Student: Which surface of the target does this binder cover?

Tutor: The target is an Actinomycetota protein containing a resuscitation-promoting factor core lysozyme-like domain. The binder lays a five-stranded sheet across its N-terminal segment and two helical patches, both bearing aromatic side chains. Nothing here is measured in a lab: the structures are predicted, and each effect is judged from the computed interface.

Student: The target sequence is MKRWVLCAALLATTLVLSGCTREEILFFDSVTASTRDALNDDQLYRLRACESEDNYQALNATGSYRGAYQFDFRTWNDVASRHFPWLVGVDPAVAEPYWQDSMTRALFSERGRQPWPVCGRRI

The starting design, an 88-residue minibinder, is QEYRLSAEEFKKLPDEEQVKIIIRSVLENTDEVELLYFSKLGDRTTFVVKKGDEKWTFMIVGDDVIVFKSKIGSAKFEMMSIPLEEVQ

Structure prediction before any mutation:
Amino acid sequence: MKRWVLCAALLATTLVLSGCTREEILFFDSVTASTRDALNDDQLYRLRACESEDNYQALNATGSYRGAYQFDFRTWNDVASRHFPWLVGVDPAVAEPYWQDSMTRALFSERGRQPWPVCGRRI
Amino acid sequence: QEYRLSAEEFKKLPDEEQVKIIIRSVLENTDEVELLYFSKLGDRTTFVVKKGDEKWTFMIVGDDVIVFKSKIGSAKFEMMSIPLEEVQ
């Protein structure tokens, strides 16, 4: 018997899950664990402060780079398809802060500071 | 056929066959289904399909497939888990 559960995105400062069960929370925690150590919270803050002045809704002048860590759509979708496939096709600036942070850890685990040639030197 | 494979047997099928079986089991019909992404990371196989204005994401983990349903572009989704032995 199939049962659908509505699950909202996690919030960065507090864990608020609308409709998510404890098992679903543990699942999301487990899938983020392998990249969690790629950047600690202080490194993430320094990166997003430099990239966007800590603005999870930031767009650059052309709109091509989006969110706190200034992802473009191509990079976002490519990394999401490997790590968090439910995020494929989601606008980086609309994704909840928790997922913008998690995507940044995943991208850094794959490429180090290369995606952030200026701000990556400050973390 | 109505023969059900164990999870272990299912995972030995070619990737294309696993994708087809899961899509057919989960979606009401396969009209307008387009495979957008297919990826493997460690022991996880994932694929993302578009069906009309919906995005359907599948993650094979252990003996289950986790299914995510959302509207295109939305950060909100519904999810469920289905044992691999039951997707057939």

What does the mutation F68V do, in the binder's fourth strand?

Tutor: It ranks far worse than the start. Binder Phe68 rests against target Phe28 and Trp86, bridging the two patches. With valine, the complex cannot be placed reliably, so there are no new contacts to read. Valine is probably too short to replace the ring.

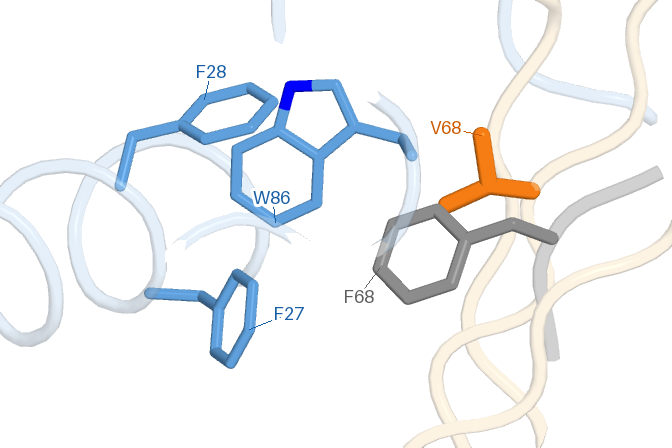
F68V beside target Phe27, Phe28 and Trp86, with the old side chain gray, the new one orange and target residues blue. Each close-up shows one of several predicted models, with close polar atoms joined by dashes; the text goes by what most predictions agree on, which may be fewer bonds.

Student: What about S39A, in the first strand?

Tutor: Predicted binding is improved, and this variant becomes the running best. Serine and alanine both lie against target Arg82, so the contacts don't explain the gain. Perhaps alanine avoids partly burying a hydroxyl that has no partner on the target.

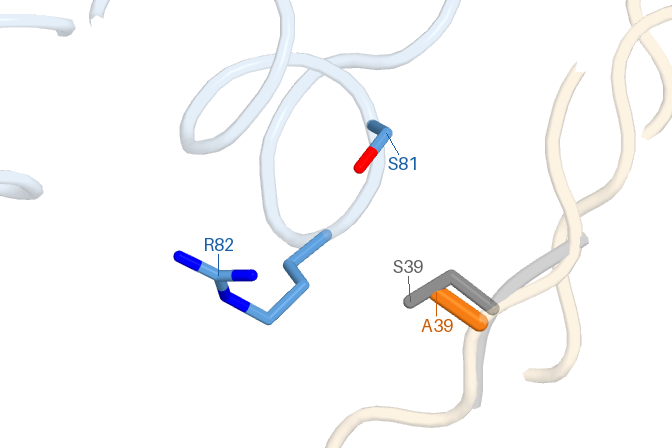
S39A with target Ser81 and Arg82.

Student: With Ala39 in place, how does Q88N fare at the binder's C-terminus?

Tutor: It ranks worse and is dropped. Neither glutamine nor the shorter asparagine keeps up any contact with the target, so the interface offers no explanation.

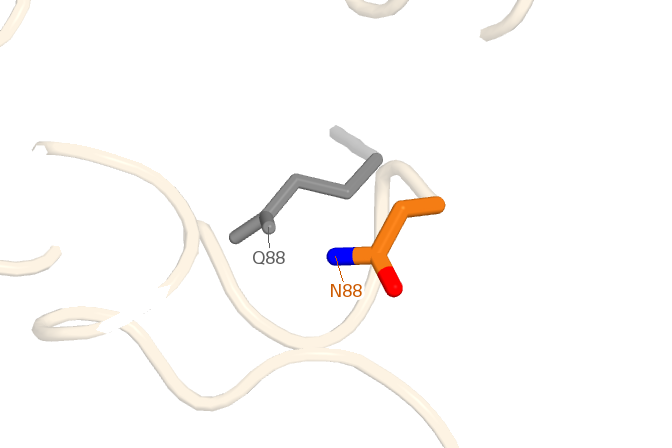
Q88N, with no target residue near enough to draw.

Student: And M79Y, in the fifth strand?

Tutor: That is expected to hurt badly. Binder Met79 makes a backbone-to-backbone hydrogen bond with target Val5, while its side chain lies against Glu24, Phe27 and Phe28. Tyrosine hydrogen-bonds to Glu24 and still touches Phe28, but the Val5 bond and the Phe27 contact go. Binder Phe68 also loses Phe27. A rigid ring seems unable to settle where flexible methionine does.

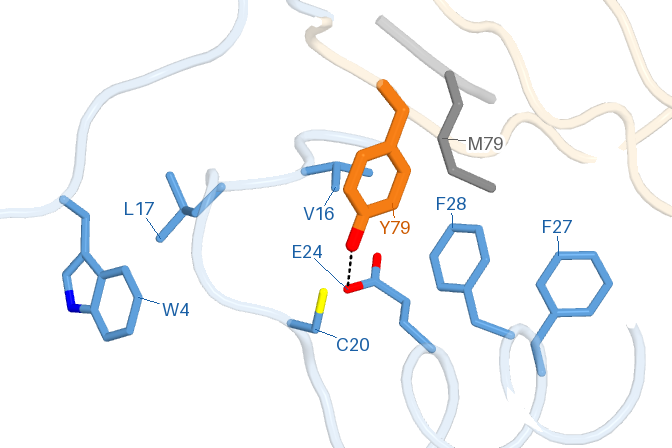
M79Y among target residues including Trp4, Glu24, Phe27 and Phe28.

Student: What happens next door with M80T?

Tutor: Predicted binding is reduced. Neighbouring side chains on a strand point opposite ways, and this one meets target Trp4. Threonine keeps that contact, leaving the cause uncertain, though a short, polar side chain may cover the indole ring less well.

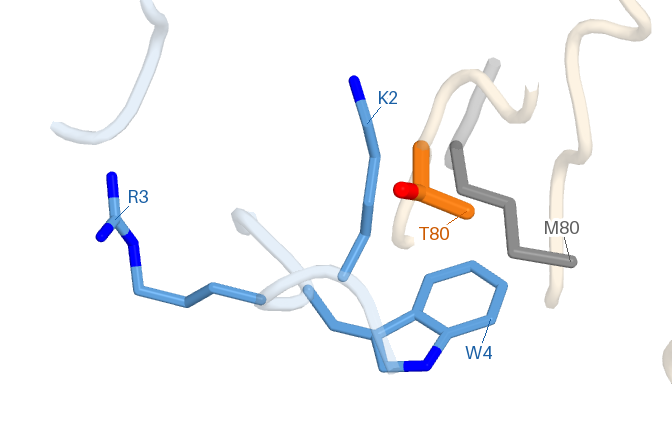
M80T with target Lys2, Arg3 and Trp4.

Student: How does F68Y compare with the running best?

Tutor: It ranks far worse. In the running best, binder Phe68 touches target Phe27, Phe28 and Trp86. Tyrosine adds only a hydroxyl, yet no dependable arrangement of the complex emerges. Together with the valine result, that suggests a snug, nonpolar site that needs a ring but has no room for a polar tip.

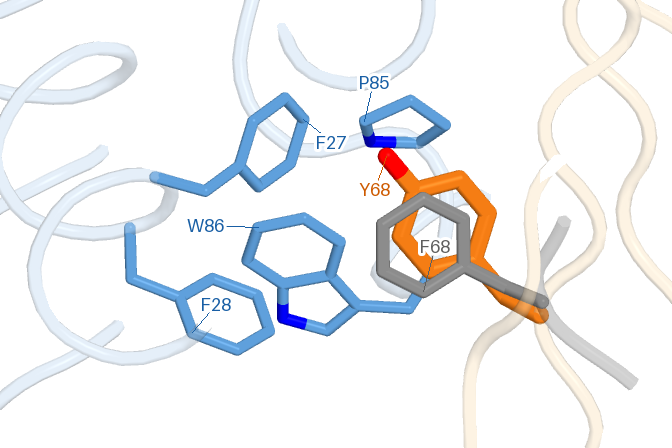
F68Y with target Phe27, Phe28, Pro85 and Trp86.

Student: What about R44K, in the second strand?

Tutor: It is expected to hurt greatly. Binder Arg44 leans on target Val31, whereas lysine finds no lasting contact. Binder Ala39 also loses target Arg82, and binder Leu41 loses His83. Since the charge is the same, arginine's reach and flat guanidinium group are likely what hold this edge down.

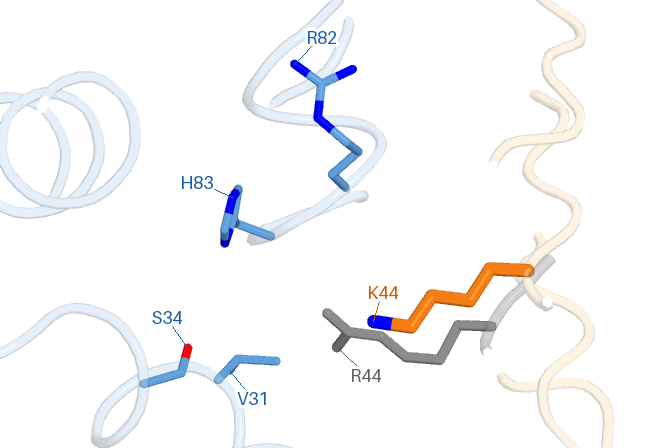
R44K with target Val31, Ser34, Arg82 and His83.

Student: And V61I, in the third strand?

Tutor: This variant ranks better and takes over as the running best. Valine only grazes target Phe27, while isoleucine, one carbon larger, sits against the ring. It plausibly fills a little spare room while keeping the beta-branched shape that suits a strand.

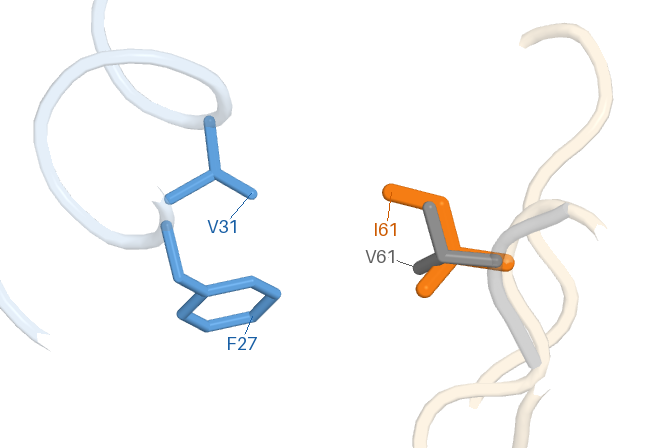
V61I with target Phe27 and Val31.

Student: With Ala39 and Ile61 carried forward, what does A75S do in the loop before the fifth strand?

Tutor: Predicted binding is sharply reduced. Alanine just brushes target Val90. Serine hydrogen-bonds to the backbone of target Val94 and touches Ala95, so the contacts alone don't account for the loss. The hydroxyl may draw the loop into a less favorable position.

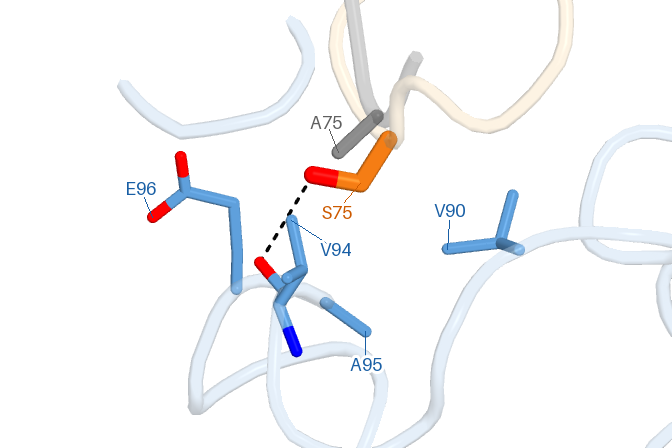
A75S with target Val90, Val94, Ala95 and Glu96.

Student: How about L41R, in the first strand?

Tutor: It ranks far worse. Binder Leu41 lies against target Arg82 and His83. Arginine forms a salt bridge with target Asp78, but leaves His83 and brings its positive charge close to Arg82. Binder Arg44 gains contact with Arg82, including a backbone hydrogen bond, and binder Thr46 gains packing on Ser81. Meanwhile, binder Ala39, Thr46 and Met79 lose target Arg82, Pro85 and Phe27, respectively. Repulsion and lost packing apparently outweigh the new bonds.

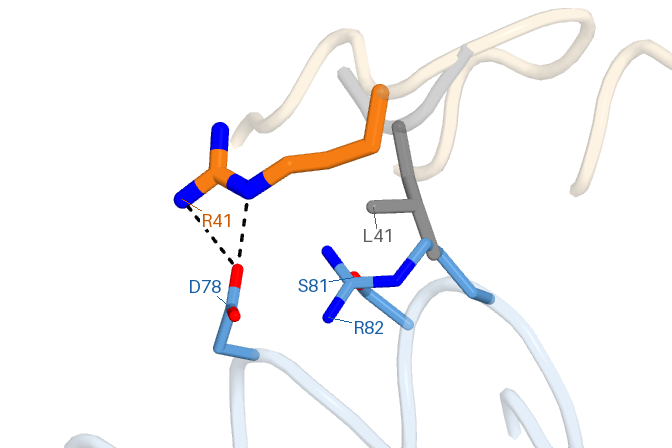
L41R with target Asp78, Ser81 and Arg82, the old binder laid onto the new pose.

Student: What does A39W do?

Tutor: It is expected to hurt. Tryptophan gives up alanine's contact with target Arg82, hydrogen-bonds to the Ser81 backbone and spreads over Ser81, Pro85 and Val88. The binder shifts: its Tyr37 trades target Asn77 and Ser81 for Gly89, and its Leu41 leaves His83. The bulky ring seems to win its contacts by displacing its neighbours.

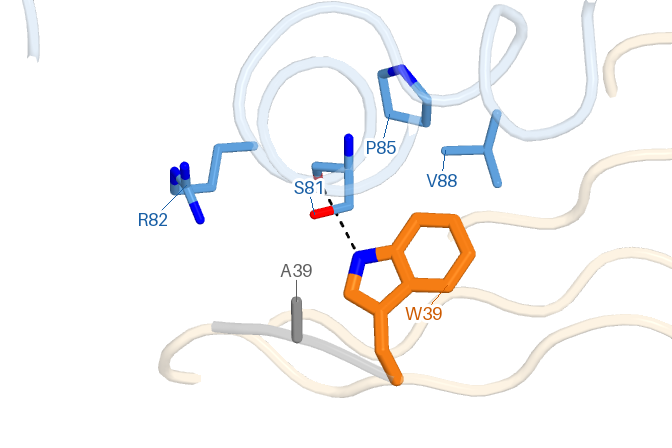
A39W with target Ser81, Arg82, Pro85 and Val88.

Student: And M79V?

Tutor: Predicted binding is much reduced. Methionine's backbone bond to target Val5 and its packing on Glu24, Phe27 and Phe28 give way to glancing contacts with the N-terminal segment, Glu24 and Phe28. Valine and tyrosine both forfeit Val5's bond and Phe27, which suggests that this site needs length and flexibility together.

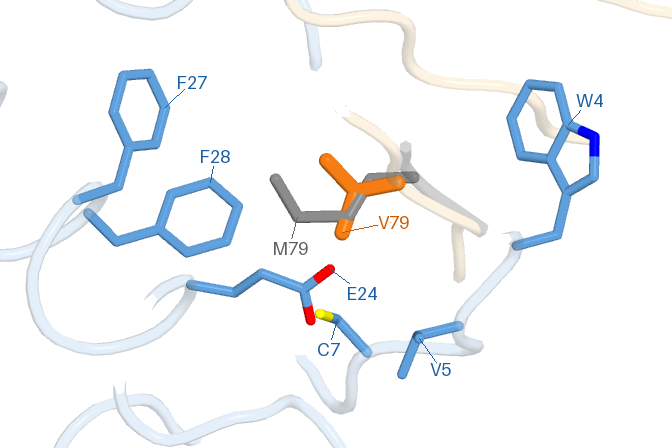
M79V with target Trp4, Val5, Cys7, Glu24, Phe27 and Phe28.

Student: How does K55R fare, in the third strand?

Tutor: It ranks far worse. Binder Lys55 hydrogen-bonds to the backbone of target Trp86 and Val88, where a helix gives way to a loop. The arginine variant has no trustworthy pose, so the reason is a guess: lysine's compact amino group may fit among those carbonyls in a way that broad guanidinium cannot.

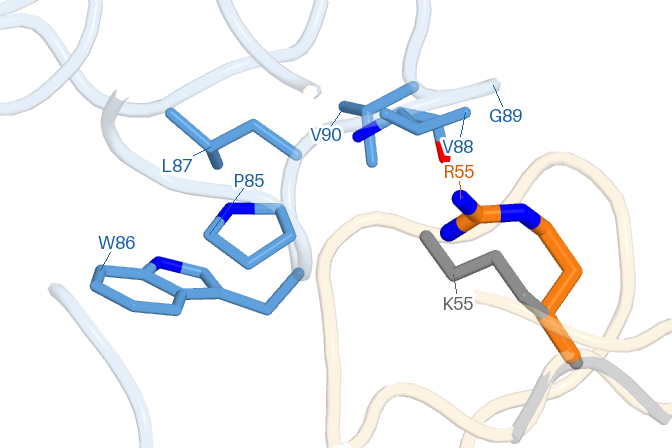
K55R with target Pro85 through Val90, the variant laid onto the earlier design's pose.

Student: What about T57A, further along that strand?

Tutor: It is expected to help, and it joins Ala39 and Ile61 in the running best. Threonine touches target Pro85 and Trp86, and alanine only Pro85. Binder Leu41 loses target Arg82, but binder Arg44 gains a hydrogen bond to the Val31 backbone. Removing a branched, polar side chain may let the sheet seat more comfortably.

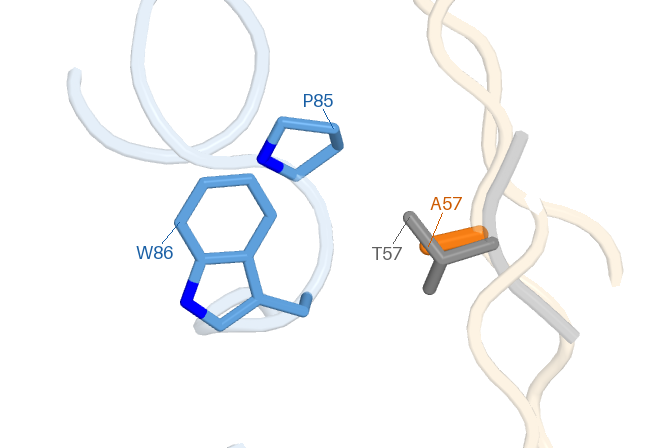
T57A with target Pro85 and Trp86.

Student: What does E78A do, in the fifth strand?

Tutor: Predicted binding is essentially unchanged, so the running best stands. Alanine touches target Trp4 as glutamate does, and binder Met79 picks up Cys7. The negative charge appears dispensable.

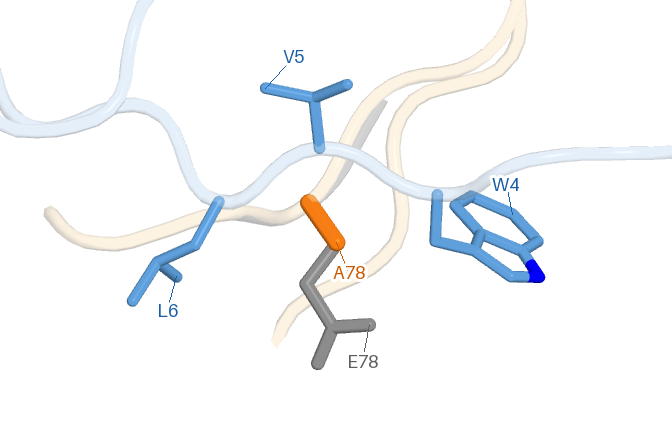
E78A with target Trp4, Val5 and Leu6.

Student: And E78V?

Tutor: It ranks about the same, and Glu78 stays. Valine keeps target Trp4 and adds Leu6, but the extra nonpolar contact brings no evident benefit. This looks like a tolerant position.

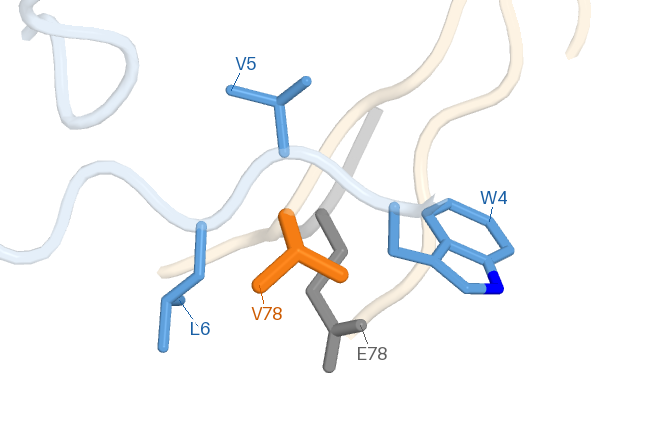
E78V with target Trp4, Val5 and Leu6.

Student: How about I61L?

Tutor: It is expected to make little difference and isn't kept. Leucine only skims target Phe27 and Val31, and binder Ile82 loses target Lys2. Since leucine holds level despite the looser contact, isoleucine's advantage over valine may owe as much to nonpolar bulk as to exact packing on Phe27.

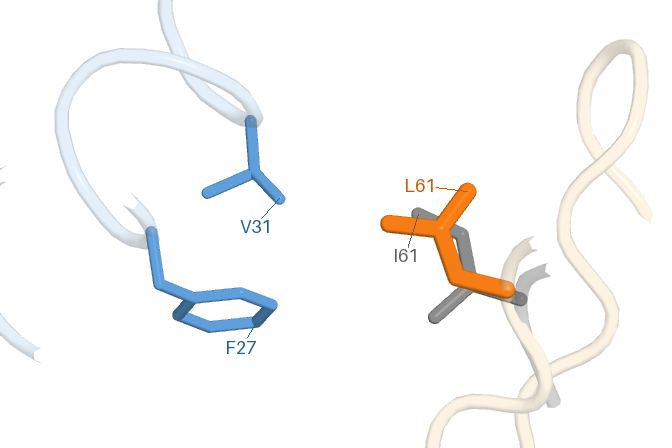
I61L with target Phe27 and Val31.

Student: What does L41M do?

Tutor: Predicted binding is about unchanged, so leucine remains. It now touches only target His83, while methionine reaches Arg82 too. Unlike arginine, both are uncharged and preserve the His83 contact, which may be why they are interchangeable.

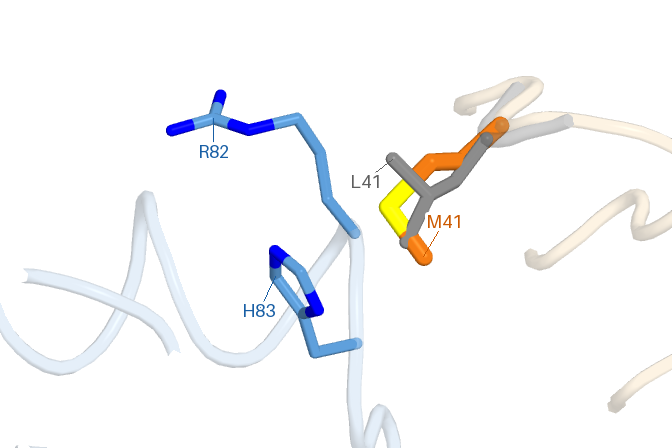
L41M with target Arg82 and His83.

Student: Which design is best overall?

Tutor: The one carrying S39A/T57A/V61I. It ranks far better than the start, and its interface is predicted with confidence. Its sequence is QEYRLSAEEFKKLPDEEQVKIIIRSVLENTDEVELLYFAKLGDRTTFVVKKGDEKWAFMIIGDDVIVFKSKIGSAKFEMMSIPLEEVQ

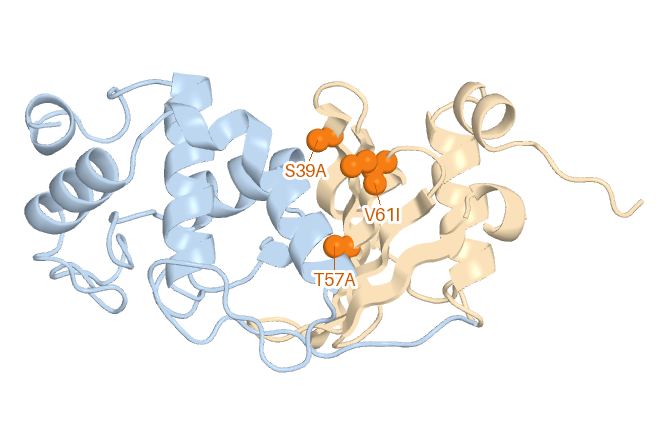
The final complex, with the target pale blue, the binder pale orange and the side chains that differ from the start as orange spheres.

Student: So what does this target want from a binder?

Tutor: The predictions favor a nonpolar centre over target Phe27, Phe28 and Trp86. On the binder, that means phenylalanine at 68, flexible methionine at 79 with its backbone bonded to target Val5, and isoleucine or leucine at 61. Around this centre they favor Lys55 against the backbone of target Trp86 and Val88, Arg44 at target Val31, and Met80 on target Trp4.

Binder positions 39 and 57, facing target Arg82 and Pro85, do best with small, nonpolar alanine. Position 41 takes leucine or methionine against target His83, and 78 accepts glutamate, alanine or valine. Ala75 and Gln88 are best retained, though the reasons are unclear.

The predictions disfavor bulk at 39, positive charge at 41 beside target Arg82, tyrosine or valine at 68 or 79, and swapping lysine and arginine at 44 or 55. Above all, they argue against gaining a hydrogen bond or salt bridge at the expense of the surrounding packing.